# Minibinder swaps against a Methanococcoides sensory transduction regulatory protein

The target was a sensory transduction regulatory protein from Methanococcoides, possibly a single domain of it.

Target sequence: MKNKKIVVVEDELIVGMMIKLKLEKMGYTVAGIASRGKDAISMVKSIQPSLILMDIRLKGGIDGIDTAKMIRKAYSIPIVFITADSSKETRERADLVGHQGYLTKPFMDEDLGNIVHSVFYNSVGKAREVNVLA

Starting binder: MPTVAELALELVRAQARYKRRKIRAEARRAARGASEEQVRRYVDSNVRDLDDFVEILERFIRERLQ

Here is the predicted structure of the unmutated complex.
Amino acid sequence: MKNKKIVVVEDELIVGMMIKLKLEKMGYTVAGIASRGKDAISMVKSIQPSLILMDIRLKGGIDGIDTAKMIRKAYSIPIVFITADSSKETRERADLVGHQGYLTKPFMDEDLGNIVHSVFYNSVGKAREVNVLA
Amino acid sequence: MPTVAELALELVRAQARYKRRKIRAEARRAARGASEEQVRRYVDSNVRDLDDFVEILERFIRERLQ
């Protein structure tokens, strides 16, 4: 219960709030929404979430993949990337950083629910290495 | 003479109309050449979530900006 806080990183407010509402309807807790990579890093330090949903494209200085790199230097928090960019190059960058899931926009609610459930309730423990191509 | 709250509500509603059109426009990509049922499910689900969020925001505006 206390260990299932989600932080959403999304630069478009309405999109971030809709993701929060979808997750809450599924029974998850979204403890914060950050709109920029720098703010996401600060929020993760403060909240210590159990999962980060990270949009790859962020306005401002650093993108979501670079943000994830910085977070991983300090924390071992699962990260699921969300992106409208389906290019092979972006996927390869994300895979090198490592992640527990990769979700392409636009997505069905079931796709979001399945990925988040997999991260929190992985039945084999390390079955998530398919989504972590470090 | 509209109040700040009335202007904020108009802005929220305009943004909601825009997002509703965008949801419909992107539905076929979300379903990836999918059946009409999948396209419809995408639209219905996302419009419902948008409407729920808008209701929350409108209530907040009425309670805090009046």

All structures and binding outcomes here were predicted by computer, not measured.

## R29M

Taken on its own, R29M was predicted to disfavor binding. The binder's loop residue R29 had rested against the target's P106, whereas methionine found no lasting partner. Arginine's long side chain may have reached the proline ring more easily. The starting binder remained the working design.

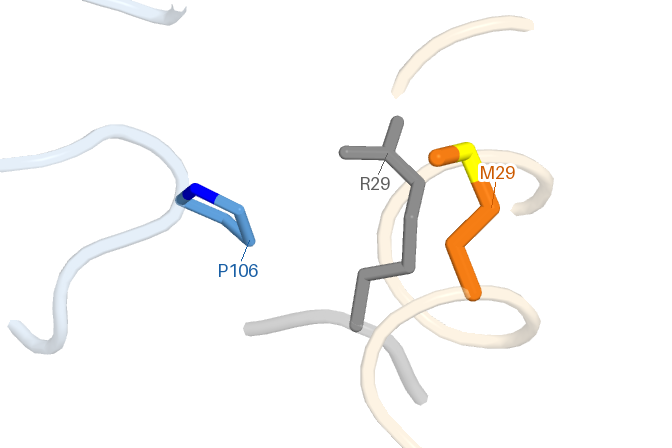
R29M beside the target's P106, with the old side chain in gray, the new one in orange and target residues in blue. Throughout, dashed lines are the polar contacts of just the one model drawn; only those that persist from model to model count as bonds in the text.

## K19R

With K19R in helix 1, predicted recognition of the target continued about unaltered. Lysine had leaned on the target's I14. Arginine kept that contact, reached V15 and formed a salt bridge with E12, while the binder's Q15 also met I14. The extra contacts brought no clear benefit, and K19 stayed.

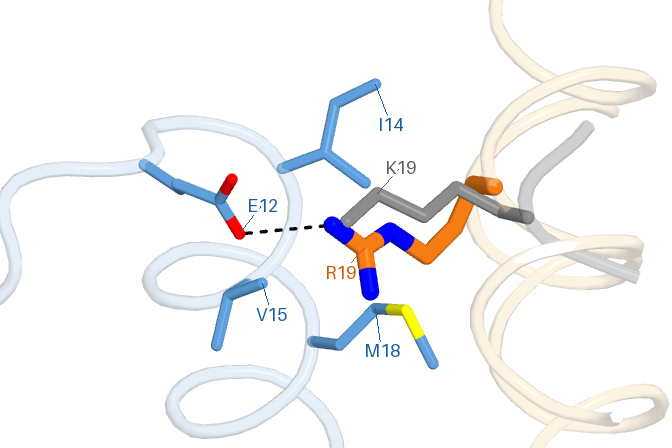
K19R with the target's E12, I14, V15 and M18.

## R48F

The R48F candidate looked like a large step backward in predicted binding. R48, in helix 2, had only grazed the target's K25, yet with phenylalanine the model could not place the binder reliably. Losing so faint a contact hardly explained this; an aromatic ring may have suited the charged surroundings poorly. The swap was dropped.

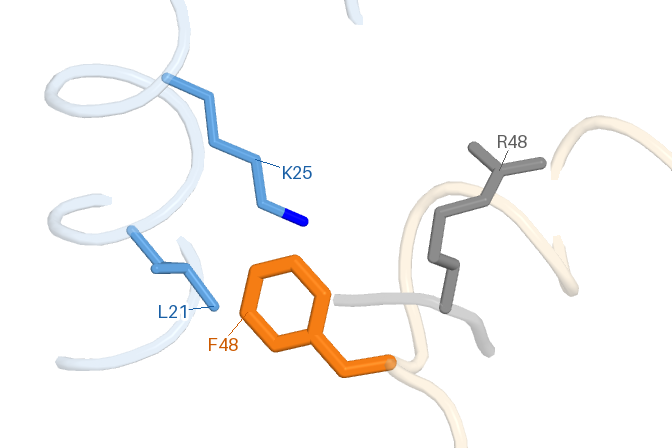
R48F laid onto the earlier pose, near the target's L21 and K25.

## L50I

Modeling suggested that, upon L50I, the binder lost affinity. Both side chains lay against the target's M18 from helix 2, so the contacts did not explain the loss. Isoleucine branches closer to the backbone and may have fitted the helix or the methionine less well. L50 was retained.

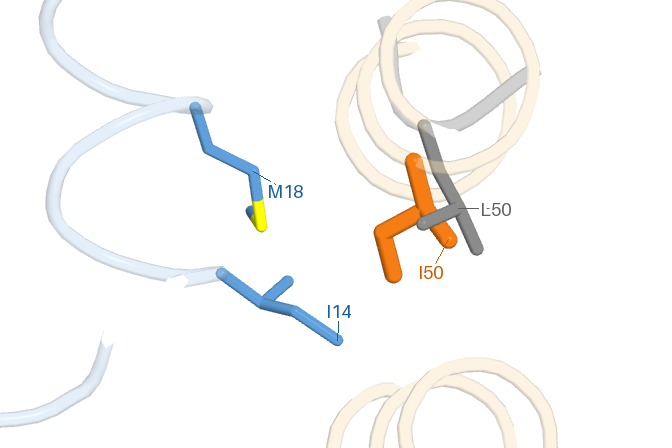
L50I with the target's I14 and M18.

## S45P

With S45P, the binder was predicted to bind less tightly. Serine had hydrogen-bonded to the target's D109, which proline only brushed. Proline cannot donate a hydrogen bond and probably also strained helix 2. The working design kept serine.

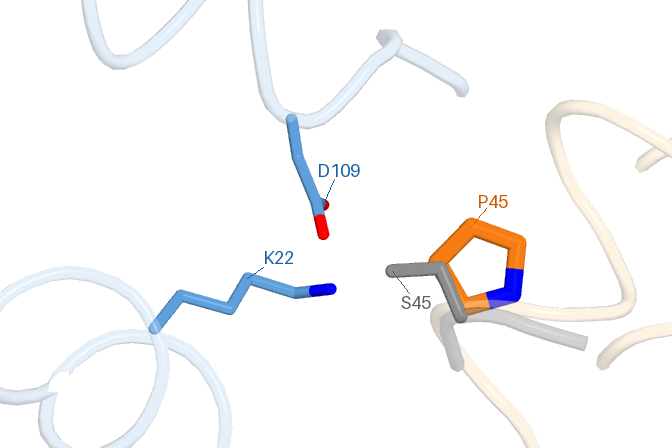
S45P with the target's K22 and D109.

## N46D

N46D amounted to a major downgrade in predicted binding. Asparagine in helix 2 had hydrogen-bonded to the target's K22, and the aspartate candidate had no dependable bound structure. An acid might seem a natural partner for lysine, but the binder's D49 already paired with K22 and lay near the target's D109. Another negative charge may have been too much there. N46 stayed.

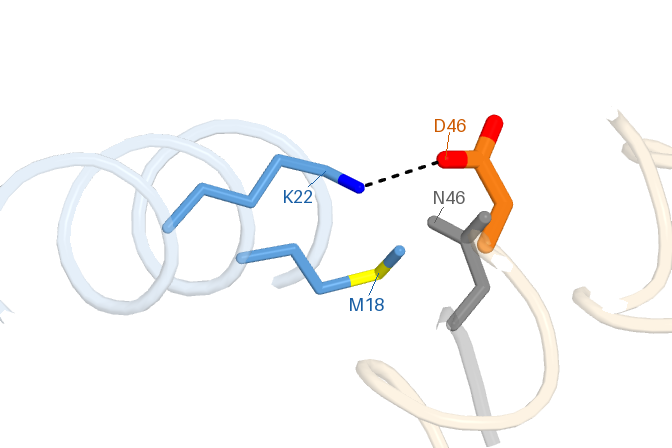
N46D with the target's M18 and K22.

## E26F

By itself, E26F appeared to weaken binding in the model. Glutamate in helix 1 had scarcely reached the target's P106, while phenylalanine settled against it. Aromatic rings often pair well with proline, but this contact apparently did not repay the loss of a charged, polar side chain. The swap was discarded.

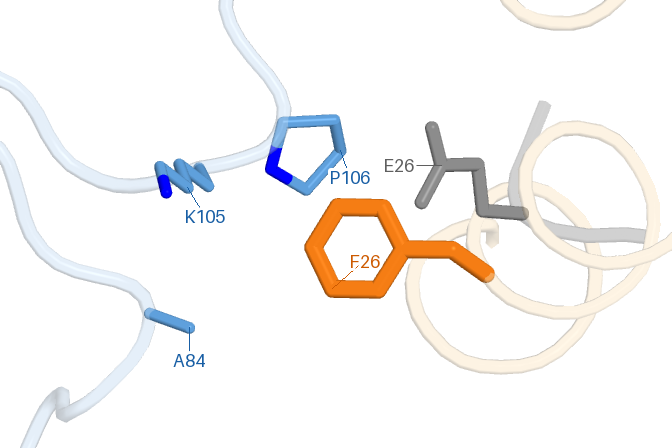
E26F with the target's A84, K105 and P106.

## R48D

When R48D was made, predicted recognition held roughly steady. Aspartate lost arginine's glancing contact with the target's K25 and formed no stable replacement. Since charge reversal was tolerated, the earlier phenylalanine result probably reflected the bulky hydrophobic ring more than the missing arginine. The working design was unchanged.

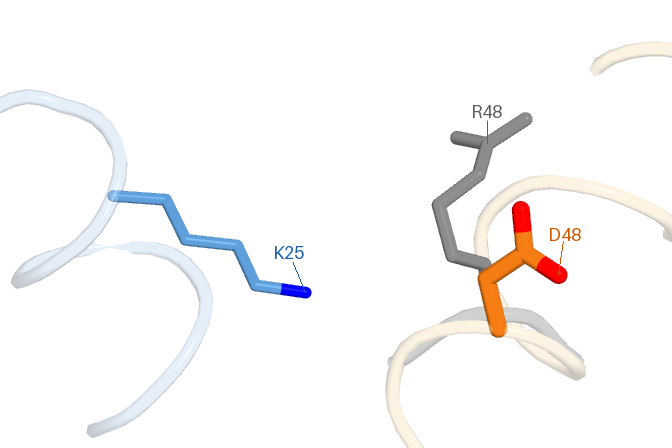
R48D near the target's K25.

## F53L

The F53L candidate looked like an improvement in modeled binding. Leucine preserved phenylalanine's contact with the target's M17, and the binder's L57, a turn further along helix 2, now joined it there. The binder's A30 meanwhile slipped away from the target's P106. The smaller side chain may have let the helix sit more snugly on the hydrophobic patch. This candidate became the working design.

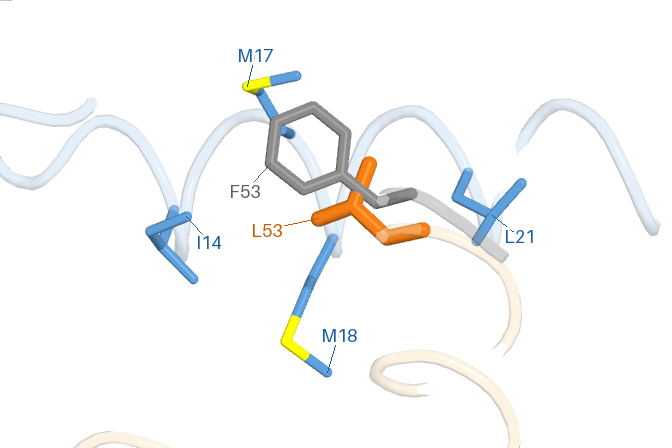
F53L with the target's I14, M17, M18 and L21.

## A30V

Modeling indicated that A30V, added to F53L, raised affinity. Alanine in the binder's loop had only skimmed the target's P106, whereas valine nestled against P106, F107 and M108. The binder's E26 and R29 also gained contact with P106. Valine's two methyl groups probably filled space along this hydrophobic target loop that alanine had left empty. The working design now carried both swaps.

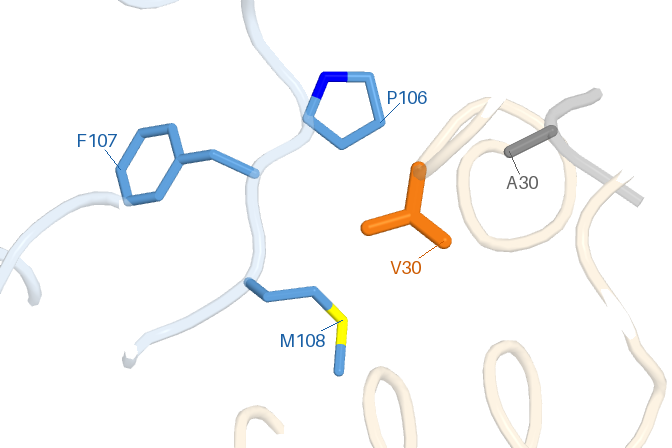
A30V with the target's P106, F107 and M108, the earlier binder laid onto the new pose.

## K19Q

With K19Q, the binder was expected to hold the target less tightly. In the working design, lysine lay across the target's I14 and M18; glutamine reached only I14. The binder's V30 also lost the target's F107 and M108. Given that arginine had been tolerated, this position seemed to favor a long, positively charged side chain. K19 was kept.

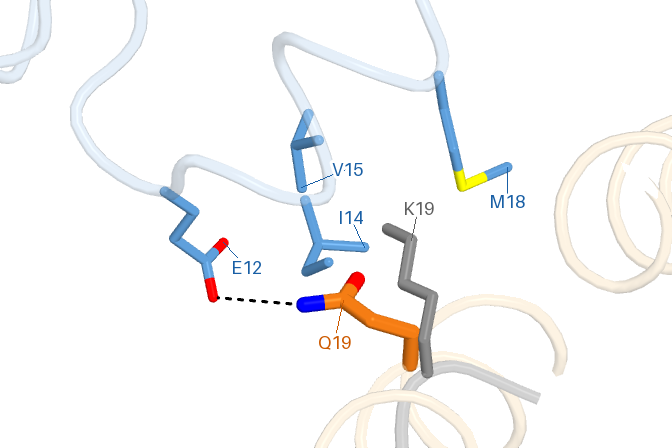
K19Q with the target's E12, I14, V15 and M18.

## E26L

E26L came out as a severe downgrade in predicted binding. Glutamate had by now been resting on the target's P106, but leucine made no stable contact and the binder shifted. Its R29 and V30 left P106, and its K19 left M18. New contacts, from the binder's Y18 to the target's V15 and M18 and a salt bridge from its R21 to the target's E12, did not compensate.

Together with E26F, this suggested that a hydrophobic side chain was a poor substitute for glutamate here. E26 stayed.

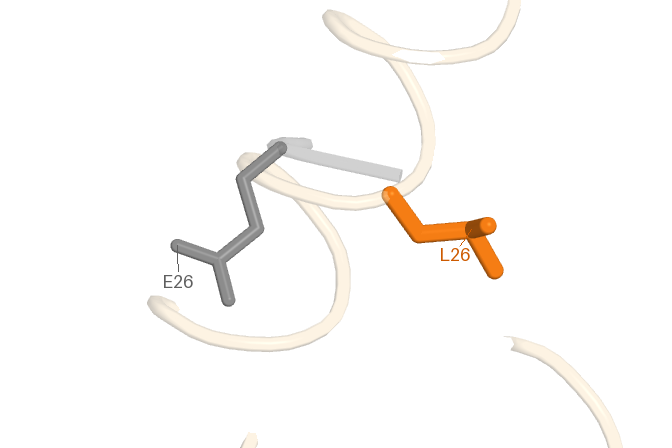
E26L, with the earlier binder laid onto the new pose and no target residue close enough to draw.

## L7I

Considered alone, L7I appeared binding-neutral in the model. Neither side chain engaged the target from this part of helix 1, which probably explained the tolerance. Elsewhere, the target's M18 traded contact with the binder's K19 for contact with its D49. The swap was not carried forward.

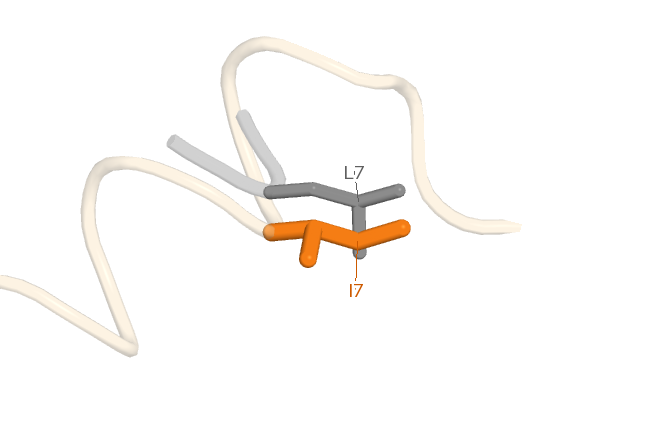
L7I, with no target residue close enough to draw.

## F60E

Once F60E was made, predicted recognition remained much the same. Neither phenylalanine nor glutamate at this helix 2 position had a persistent target partner, so even a drastic change in chemistry seemed to matter little to the interface. The working design kept F60.

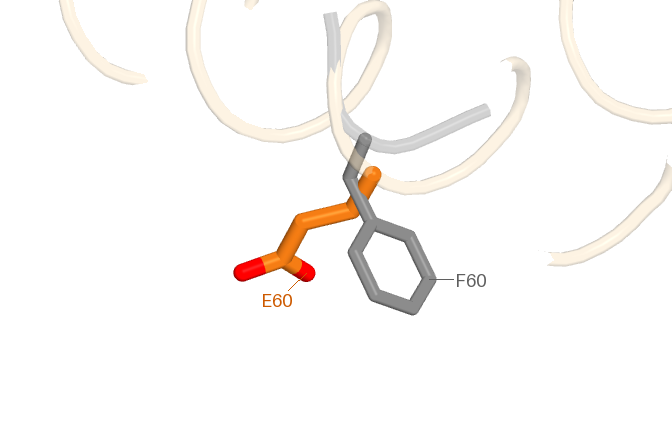
F60E, with no target residue near enough to show.

## G33L

The G33L candidate looked like a serious setback for predicted binding. Glycine had made no sustained target contact, yet leucine left the model without a trustworthy placement for the binder. Glycine can adopt backbone angles that other residues resist, and it may have shaped the loop that presented R29 and V30 to the target. G33 remained.

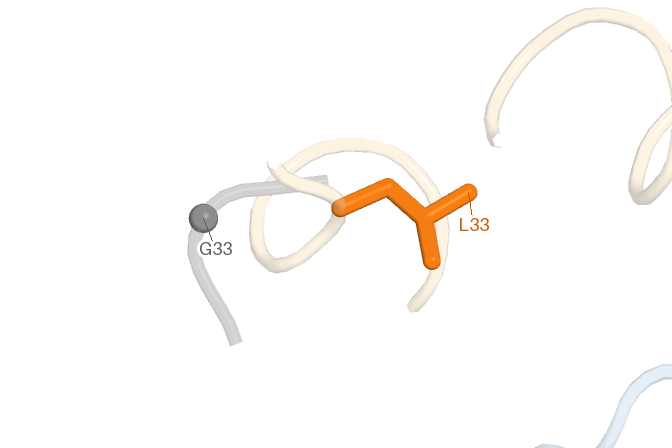
G33L laid onto the earlier pose, with no target residue close enough to draw.

## Q38A

Modeling suggested that Q38A cost the binder affinity. Glutamine and alanine in helix 2 both made only marginal contact with the target's M108, so the contacts left the loss unexplained. The swap was not kept.

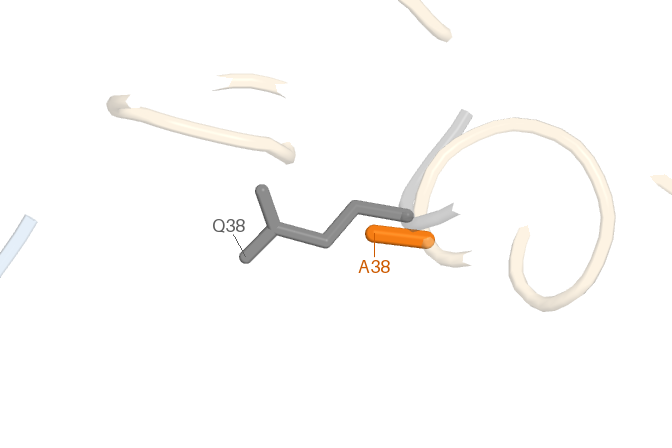
Q38A, with no target residue near enough to show.

## The final design

The best design carried F53L and A30V. It was predicted to bind far better than the starting binder, with a confidently modeled interface.

Final binder: MPTVAELALELVRAQARYKRRKIRAEARRVARGASEEQVRRYVDSNVRDLDDLVEILERFIRERLQ

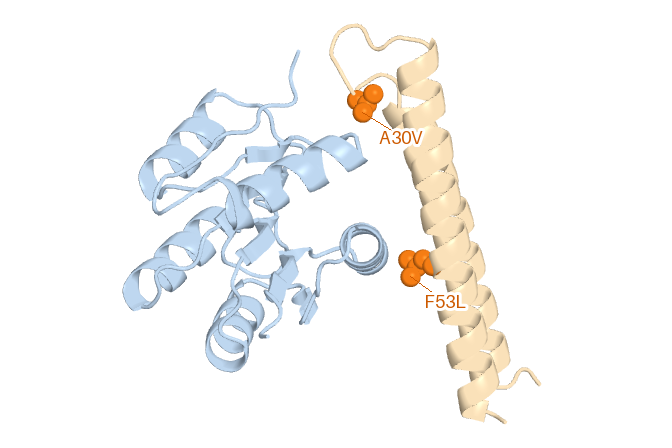
The final complex, with the target in pale blue, the binder in pale orange and the changed side chains as orange spheres.

## What the predictions favored for this target

The predictions favored covering two hydrophobic patches with closely fitting side chains. On the target's helical patch of I14, M17 and M18, the binder used leucines at 50, 53 and 57, plus a long basic residue at 19. On the target's P106–M108 loop, it used valine at 30, supported by E26, R29, R41 and Y42, while its R32 rested on the target's A134.

Polar contacts along helix 2 completed the interface. The binder's D49 paired with the target's K22 and K25, its D52 with K25, and its R41 with E110. Neutral hydrogen-bonding residues were favored at 45 and 46, facing the target's D109 and K22. Several of these partners, including R41, Y42, D49 and D52, were never swapped, so their importance was inferred from contacts alone.

The predictions argued against hydrophobic replacements at binder positions 26 and 29, an aromatic ring at 48, proline at 45, an acid at 46 and isoleucine at 50. They also favored keeping G33 and Q38, although those residues had little or no direct contact with the target.